# Tuning a minibinder against a SpoVT-AbrB domain protein

The target is a SpoVT-AbrB domain-containing protein from Actinomycetes. Its binding site spans strands and neighboring helices, where leucines and other nonpolar side chains lie among charged ones.

Target sequence: MTERPTPLFSPPTPQPPPPLTTIDATPKLDDTELLLSTGIVDHSGRAPARKLLHALDWRPGQATTARLRGHAITIGLDPDSPHRIDTRHQVLIPAGLRDLTGIRIGDTVVLLGAPQRQLLIVYPIRALTALLAEPTDRITGLSGSGP

The starting design is a helical minibinder of 72 residues: DDDDETRRMFRMFRPFVRRRAGNPPAVQRLSPLARREFFKVVAVLKQIDPKDIEDQKRFVKAFARFLLALPL

All structures and outcomes here are computed, and none has been tested at the bench. Each step mutates the working design, meaning the best binder so far, and is judged against it.

## Helix 4 and the neighboring helices

With Phe66Leu and Leu67Phe in place, the target is predicted to be engaged far worse. Binder Phe66 rests on target Leu132, a contact the smaller leucine loses. At 67, phenylalanine still meets target Tyr123 and Leu128 and adds Leu131, but the backbone hydrogen bond to Tyr123 disappears. Either loss could matter, and both mutations are dropped.

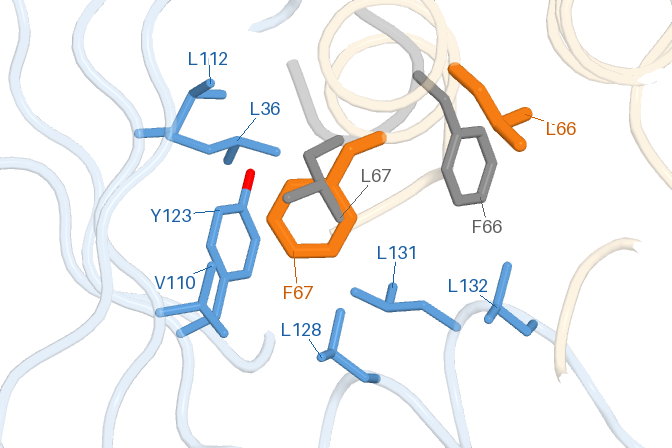
Leu67Phe and Phe66Leu near target Tyr123, Leu128, Leu131 and Leu132, with old side chains in gray, new ones in orange and target residues in blue. Each close-up shows one of several predicted models, with close polar atoms joined by dashes; a bond that most other predictions lack is treated as absent in the text.

Glu37Ile leaves the design a much weaker predicted binder. The helix 3 glutamate lies against target Leu29, which might seem to invite a nonpolar replacement, yet the variant has no reliable placement on the target. The contacts do not explain why, and Glu37 stays.

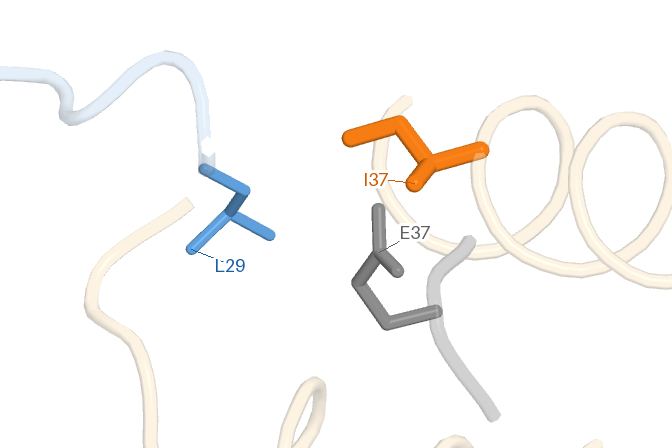
Glu37Ile beside target Leu29, with the variant laid onto the earlier design's pose.

For the Phe16Tyr mutant, predicted binding is about the same. In helix 1, Phe16 touches target Leu128, Thr129 and Leu132. Tyrosine keeps the Leu132 contact and hydrogen-bonds to the Leu128 backbone, apparently a fair trade of packing for a polar bond. The working design keeps Phe16.

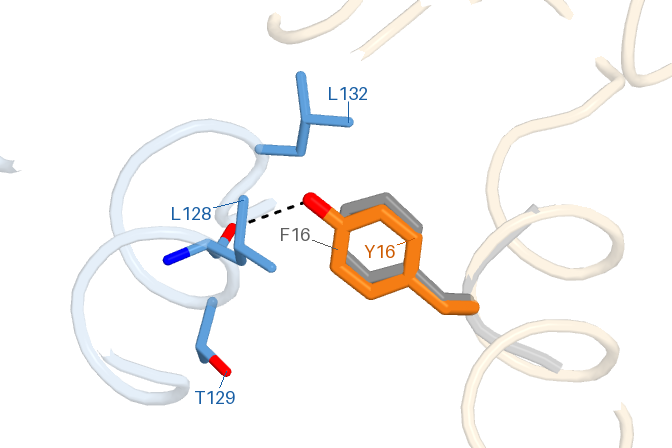
Phe16Tyr with target Leu128, Thr129 and Leu132.

If the binder takes Val27Phe and Ala69Phe, the complex is expected to form about as readily. Val27 in helix 2 has no lasting contact, and Ala69 in helix 4 only grazes target Leu29. Neither new ring finds a steady partner, so the added bulk seems to go unused. Neither is kept.

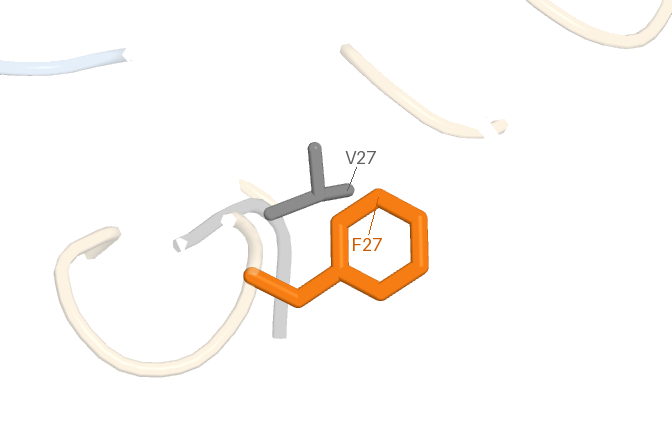
Val27Phe, with no target residue close enough to draw.

Relative to the working design, Leu67Gly with Leu68Met greatly weakens the modelled association. Glycine keeps the backbone hydrogen bond to target Tyr123 but has no side chain to cover Tyr123 and Leu128, and it tends to loosen helices. Met68 retains target Leu34 and Arg117 and gains Ala114, while losing Leu29, Asp31 and Leu112. Thinner packing is a plausible cause, and the pair is discarded.

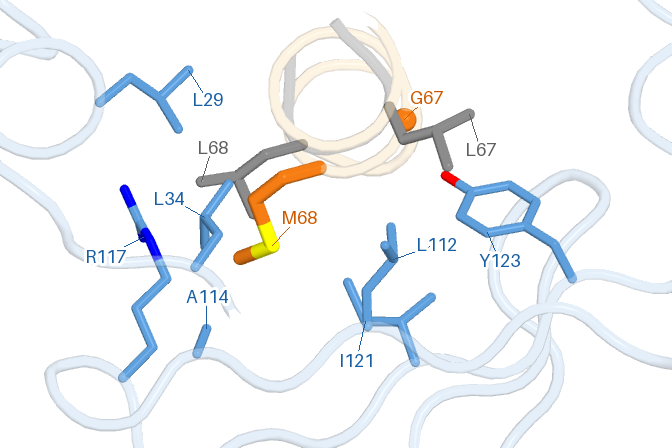
Leu68Met and Leu67Gly with target Leu34, Leu112, Arg117 and Tyr123.

## The tail and the surface around Leu34

What Ala26Lys and Leu72Val do, basically, is sharply reduce predicted binding. Ala26 in helix 2 sits against target Leu132, and the terminal Leu72 against target Arg69. The variant's position on the target is uncertain. A charged lysine may suit a leucine surface poorly, but the shorter valine could contribute too. Neither carries forward.

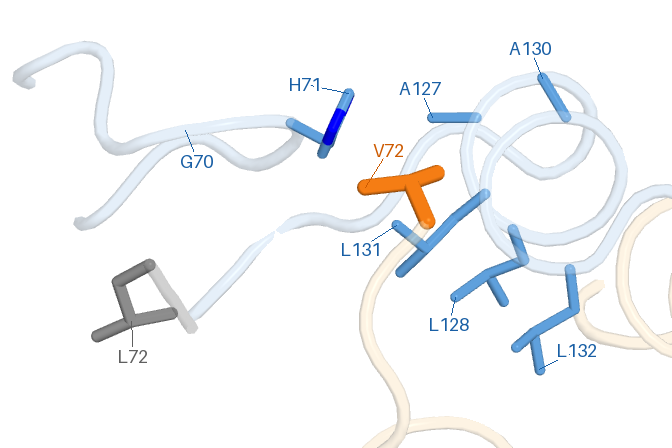
Leu72Val, laid onto the earlier design's pose, with target Gly70, His71, Leu131 and Leu132.

With Leu30Phe and Leu68Trp in place, the target is engaged about as well in the prediction. Binder position 30, in a loop, trades contact with target Leu132 for a light brush against Leu131. Trp68 keeps target Leu29, Leu34, Leu112 and Arg117 and spreads to Ala114, Leu119 and Ile121. There appears to be room for a large ring here, though the two effects could offset each other. The working design is unchanged.

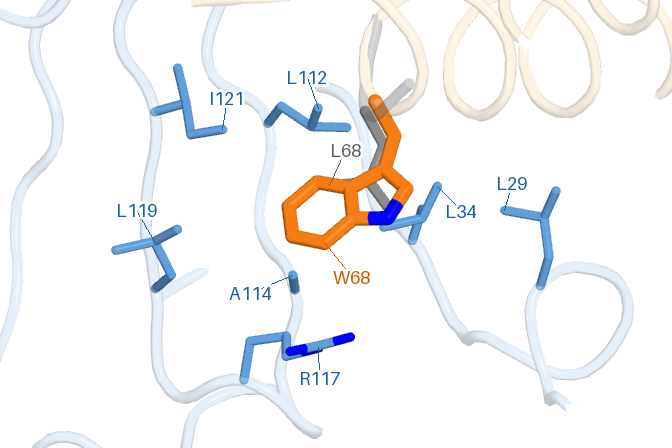
Leu68Trp among target Leu34, Leu112, Arg117, Leu119 and Ile121.

Asp2Glu and Leu67Glu leave a far weaker binder, by prediction. Asp2 forms a salt bridge with target Lys51, while Leu67 covers target Tyr123 and Leu128. The variant cannot be placed with any certainty. Position 2 keeps its charge, so the likelier problem is a carboxylate at the nonpolar site around 67. The pair is set aside.

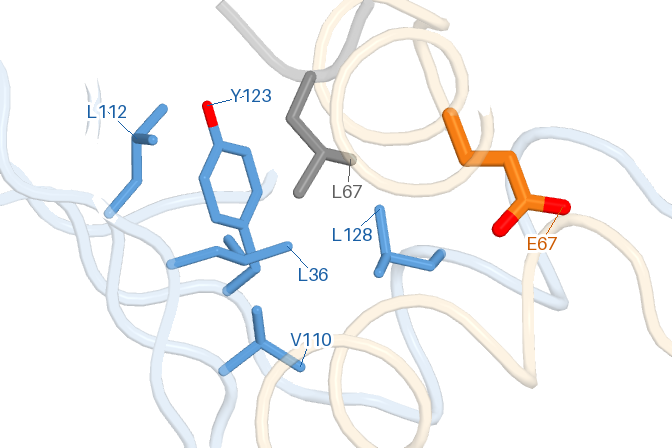
Leu67Glu, laid onto the earlier design's pose, near target Leu112, Tyr123 and Leu128.

In the Arg65Asp and Leu72Phe mutant, computed binding is greatly diminished. Arg65 in helix 4 lies along target Leu29 and Leu34 and hydrogen-bonds to the Leu29 backbone. The short aspartate keeps that bond but loses the packing. Phe72 still meets target Arg69, though the whole binder shifts. Losing arginine's long hydrocarbon stem may be costly, but this pair cannot isolate that, and both are dropped.

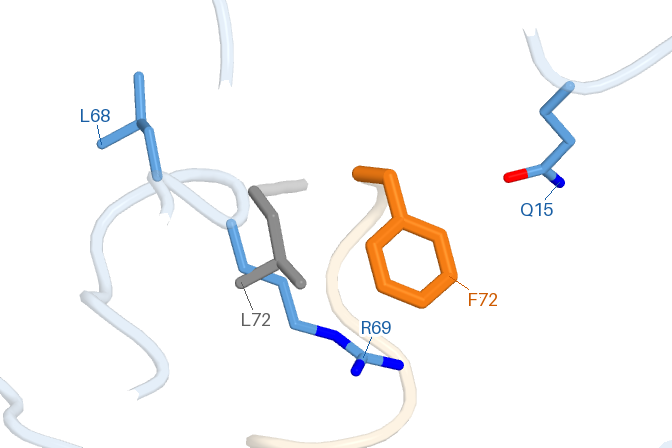
Leu72Phe near target Gln15, Leu68 and Arg69, with the old binder laid onto the new pose.

If the binder takes Leu72Ile alone, its complex is predicted to form about as readily. The tail residue moves its contact from target Arg69 to Ile121, seemingly an even exchange between side chains of the same size. Leu72 remains.

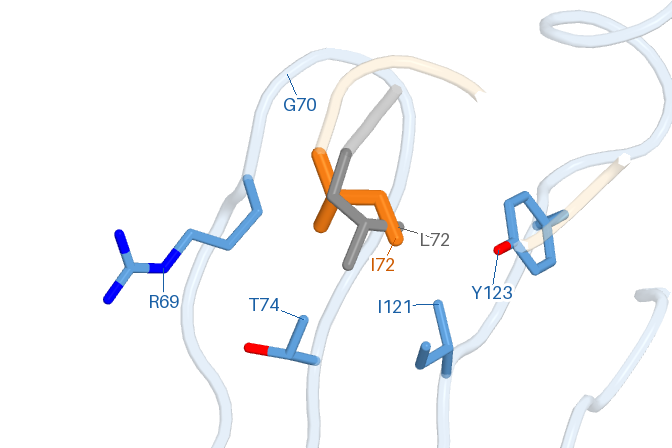
Leu72Ile with target Arg69 and Ile121.

## Helix 2 and the region around Arg117

Relative to the working design, Arg29Met hardly alters the predicted association. This helix 2 arginine only skims target Ala133, and methionine makes no lasting contact, so little seems to be at stake. Arg29 stays.

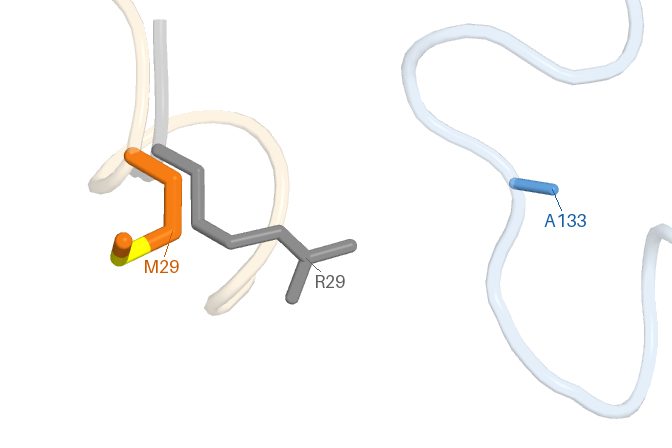
Arg29Met beside target Ala133.

What Leu68Tyr does is boost predicted binding. Like leucine, tyrosine contacts target Leu29, Leu34, Leu112 and Arg117. It lets go of Asp31, reaches Ala114 and Ile121, and adds a hydrogen bond to Arg117. A ring with a polar tip plausibly suits a nonpolar patch edged by arginine, and that bond is something neither methionine nor tryptophan makes here. Elsewhere, binder Lys40 gains a salt bridge with target Asp30, while Asp2 loses its bridge to target Lys51. This variant becomes the working design.

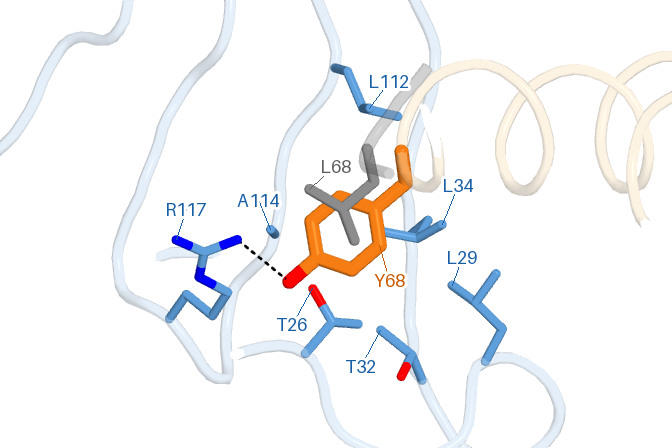
Leu68Tyr with target Leu29, Leu34, Leu112, Ala114 and Arg117.

With Pro25Ile in place, the modelled target is engaged far worse. Pro25 in helix 2 touches target Pro135. Ile25 instead meets target Leu36, with a hydrogen bond between their backbones, because the binder now sits in a different pose. Proline's rigidity may help hold the original arrangement, and it is retained.

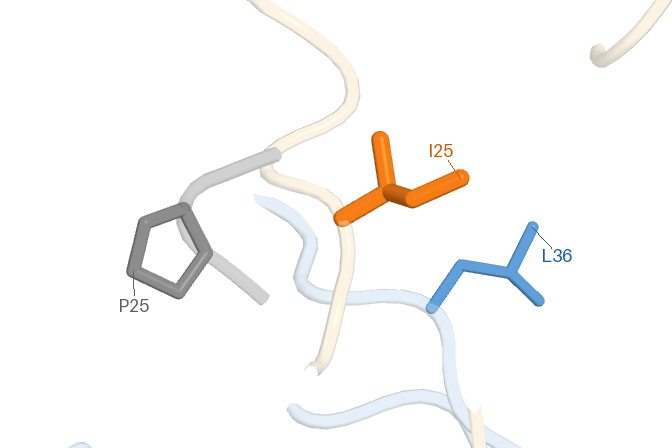
Pro25Ile and target Leu36, with the old binder laid onto the new pose.

## Helix 1 and the charged rim

Asp2Glu and Arg20Met leave the design a stronger predicted binder. Asp2 by now has no steady partner, and glutamate only brushes target Lys51. Arg20 lies against target Leu132 and hydrogen-bonds to its backbone, whereas methionine gives up the bond and covers both Leu131 and Leu132. Binder Phe16 and Arg19 also gain contacts on these leucines, while Leu30 and Phe66 lose Leu132. A better nonpolar match at 20 is a reasonable guess, but the mutations arrive together and share the credit. Both join the working design.

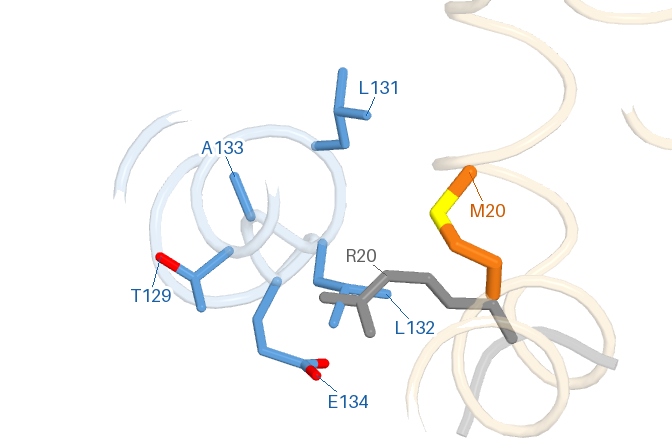
Arg20Met with target Leu131, Leu132 and Ala133.

For the Phe13Ala and Ala26Trp mutant, predicted binding falls steeply. Phe13 in helix 1 spans target Leu36, Val110 and Leu128, and alanine holds none of them. Trp26 leans on target Leu131, which Ala26 only grazes, but the binder shifts and its Phe16 and Met20 lose that leucine. A gap at 13, crowding at 26, or both could be responsible. Neither mutation is kept.

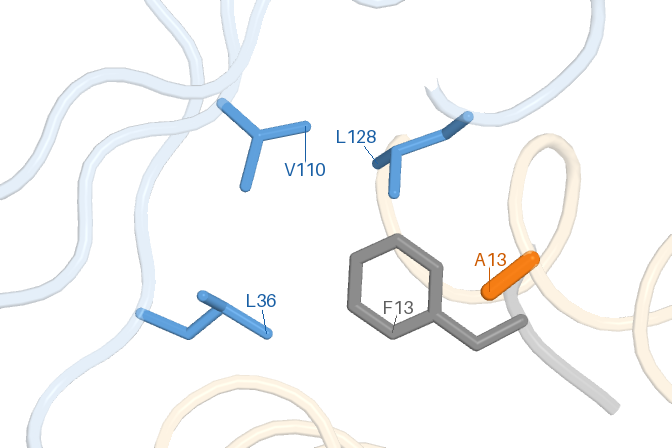
Phe13Ala with target Leu36, Val110 and Leu128.

If the binder takes Glu37Lys, the complex is expected to form about as readily. Glu37 has no steady contact at this stage. Lysine makes a salt bridge with target Asp31, while binder Arg65 loses contact with target Asp30. Given the earlier isoleucine result, position 37 may prefer a long polar side chain of either charge. Glu37 stays.

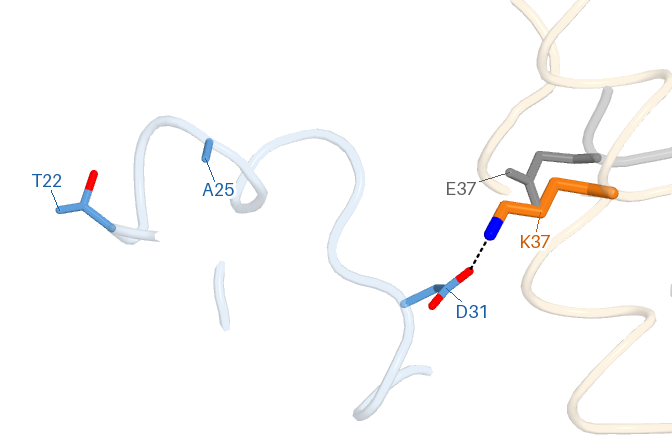
Glu37Lys with target Thr22, Ala25 and Asp31.

## What this target wants

The best design carries Asp2Glu, Arg20Met and Leu68Tyr, and has a confidently modelled interface and better predicted binding than the start: DEDDETRRMFRMFRPFVRRMAGNPPAVQRLSPLARREFFKVVAVLKQIDPKDIEDQKRFVKAFARFLYALPL

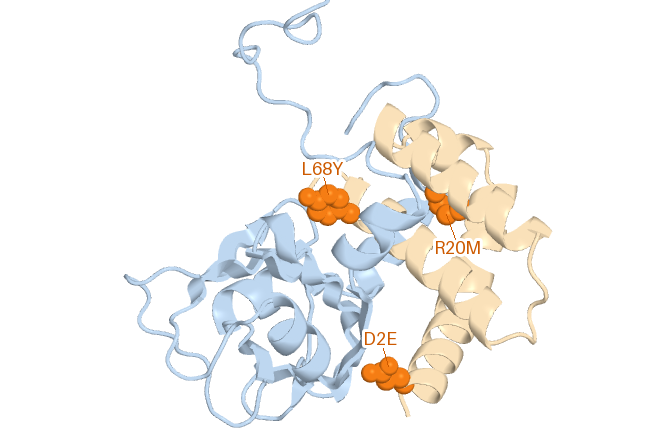
The final complex, with the target in pale blue, the binder in pale orange and side chains that differ from the start as orange spheres.

The predictions favor a largely nonpolar interface carried by helices 1 and 4. In helix 1, that means binder Met9 along target Leu36 to Thr38, Phe13 over Leu36, Val110 and Leu128, and an aromatic ring at 16 beside Met20 on Leu131 and Leu132. Binder Glu5 supplies polar bonds to target Ser37, Thr38 and Lys51.

In helix 4, they favor tyrosine at 68, the only single mutation that improves predicted binding, with its ring on target Leu34, Leu112 and Ile121 and a hydrogen bond to Arg117. Binder Val60, Ala64 and Arg65 cover target Leu34 and Leu36, while Phe66 meets Leu131. Leu67 offers both packing and a backbone bond to target Tyr123, and every replacement tried there fares badly, though always alongside another mutation. The tail accepts leucine or isoleucine at 72.

The predictions argue against isoleucine at 25 or 37 and, less certainly, against shrinking Phe13, shortening Arg65 or enlarging Ala26. Extra rings at 27 and 69 bring no predicted gain, and neither does a new salt bridge from 37.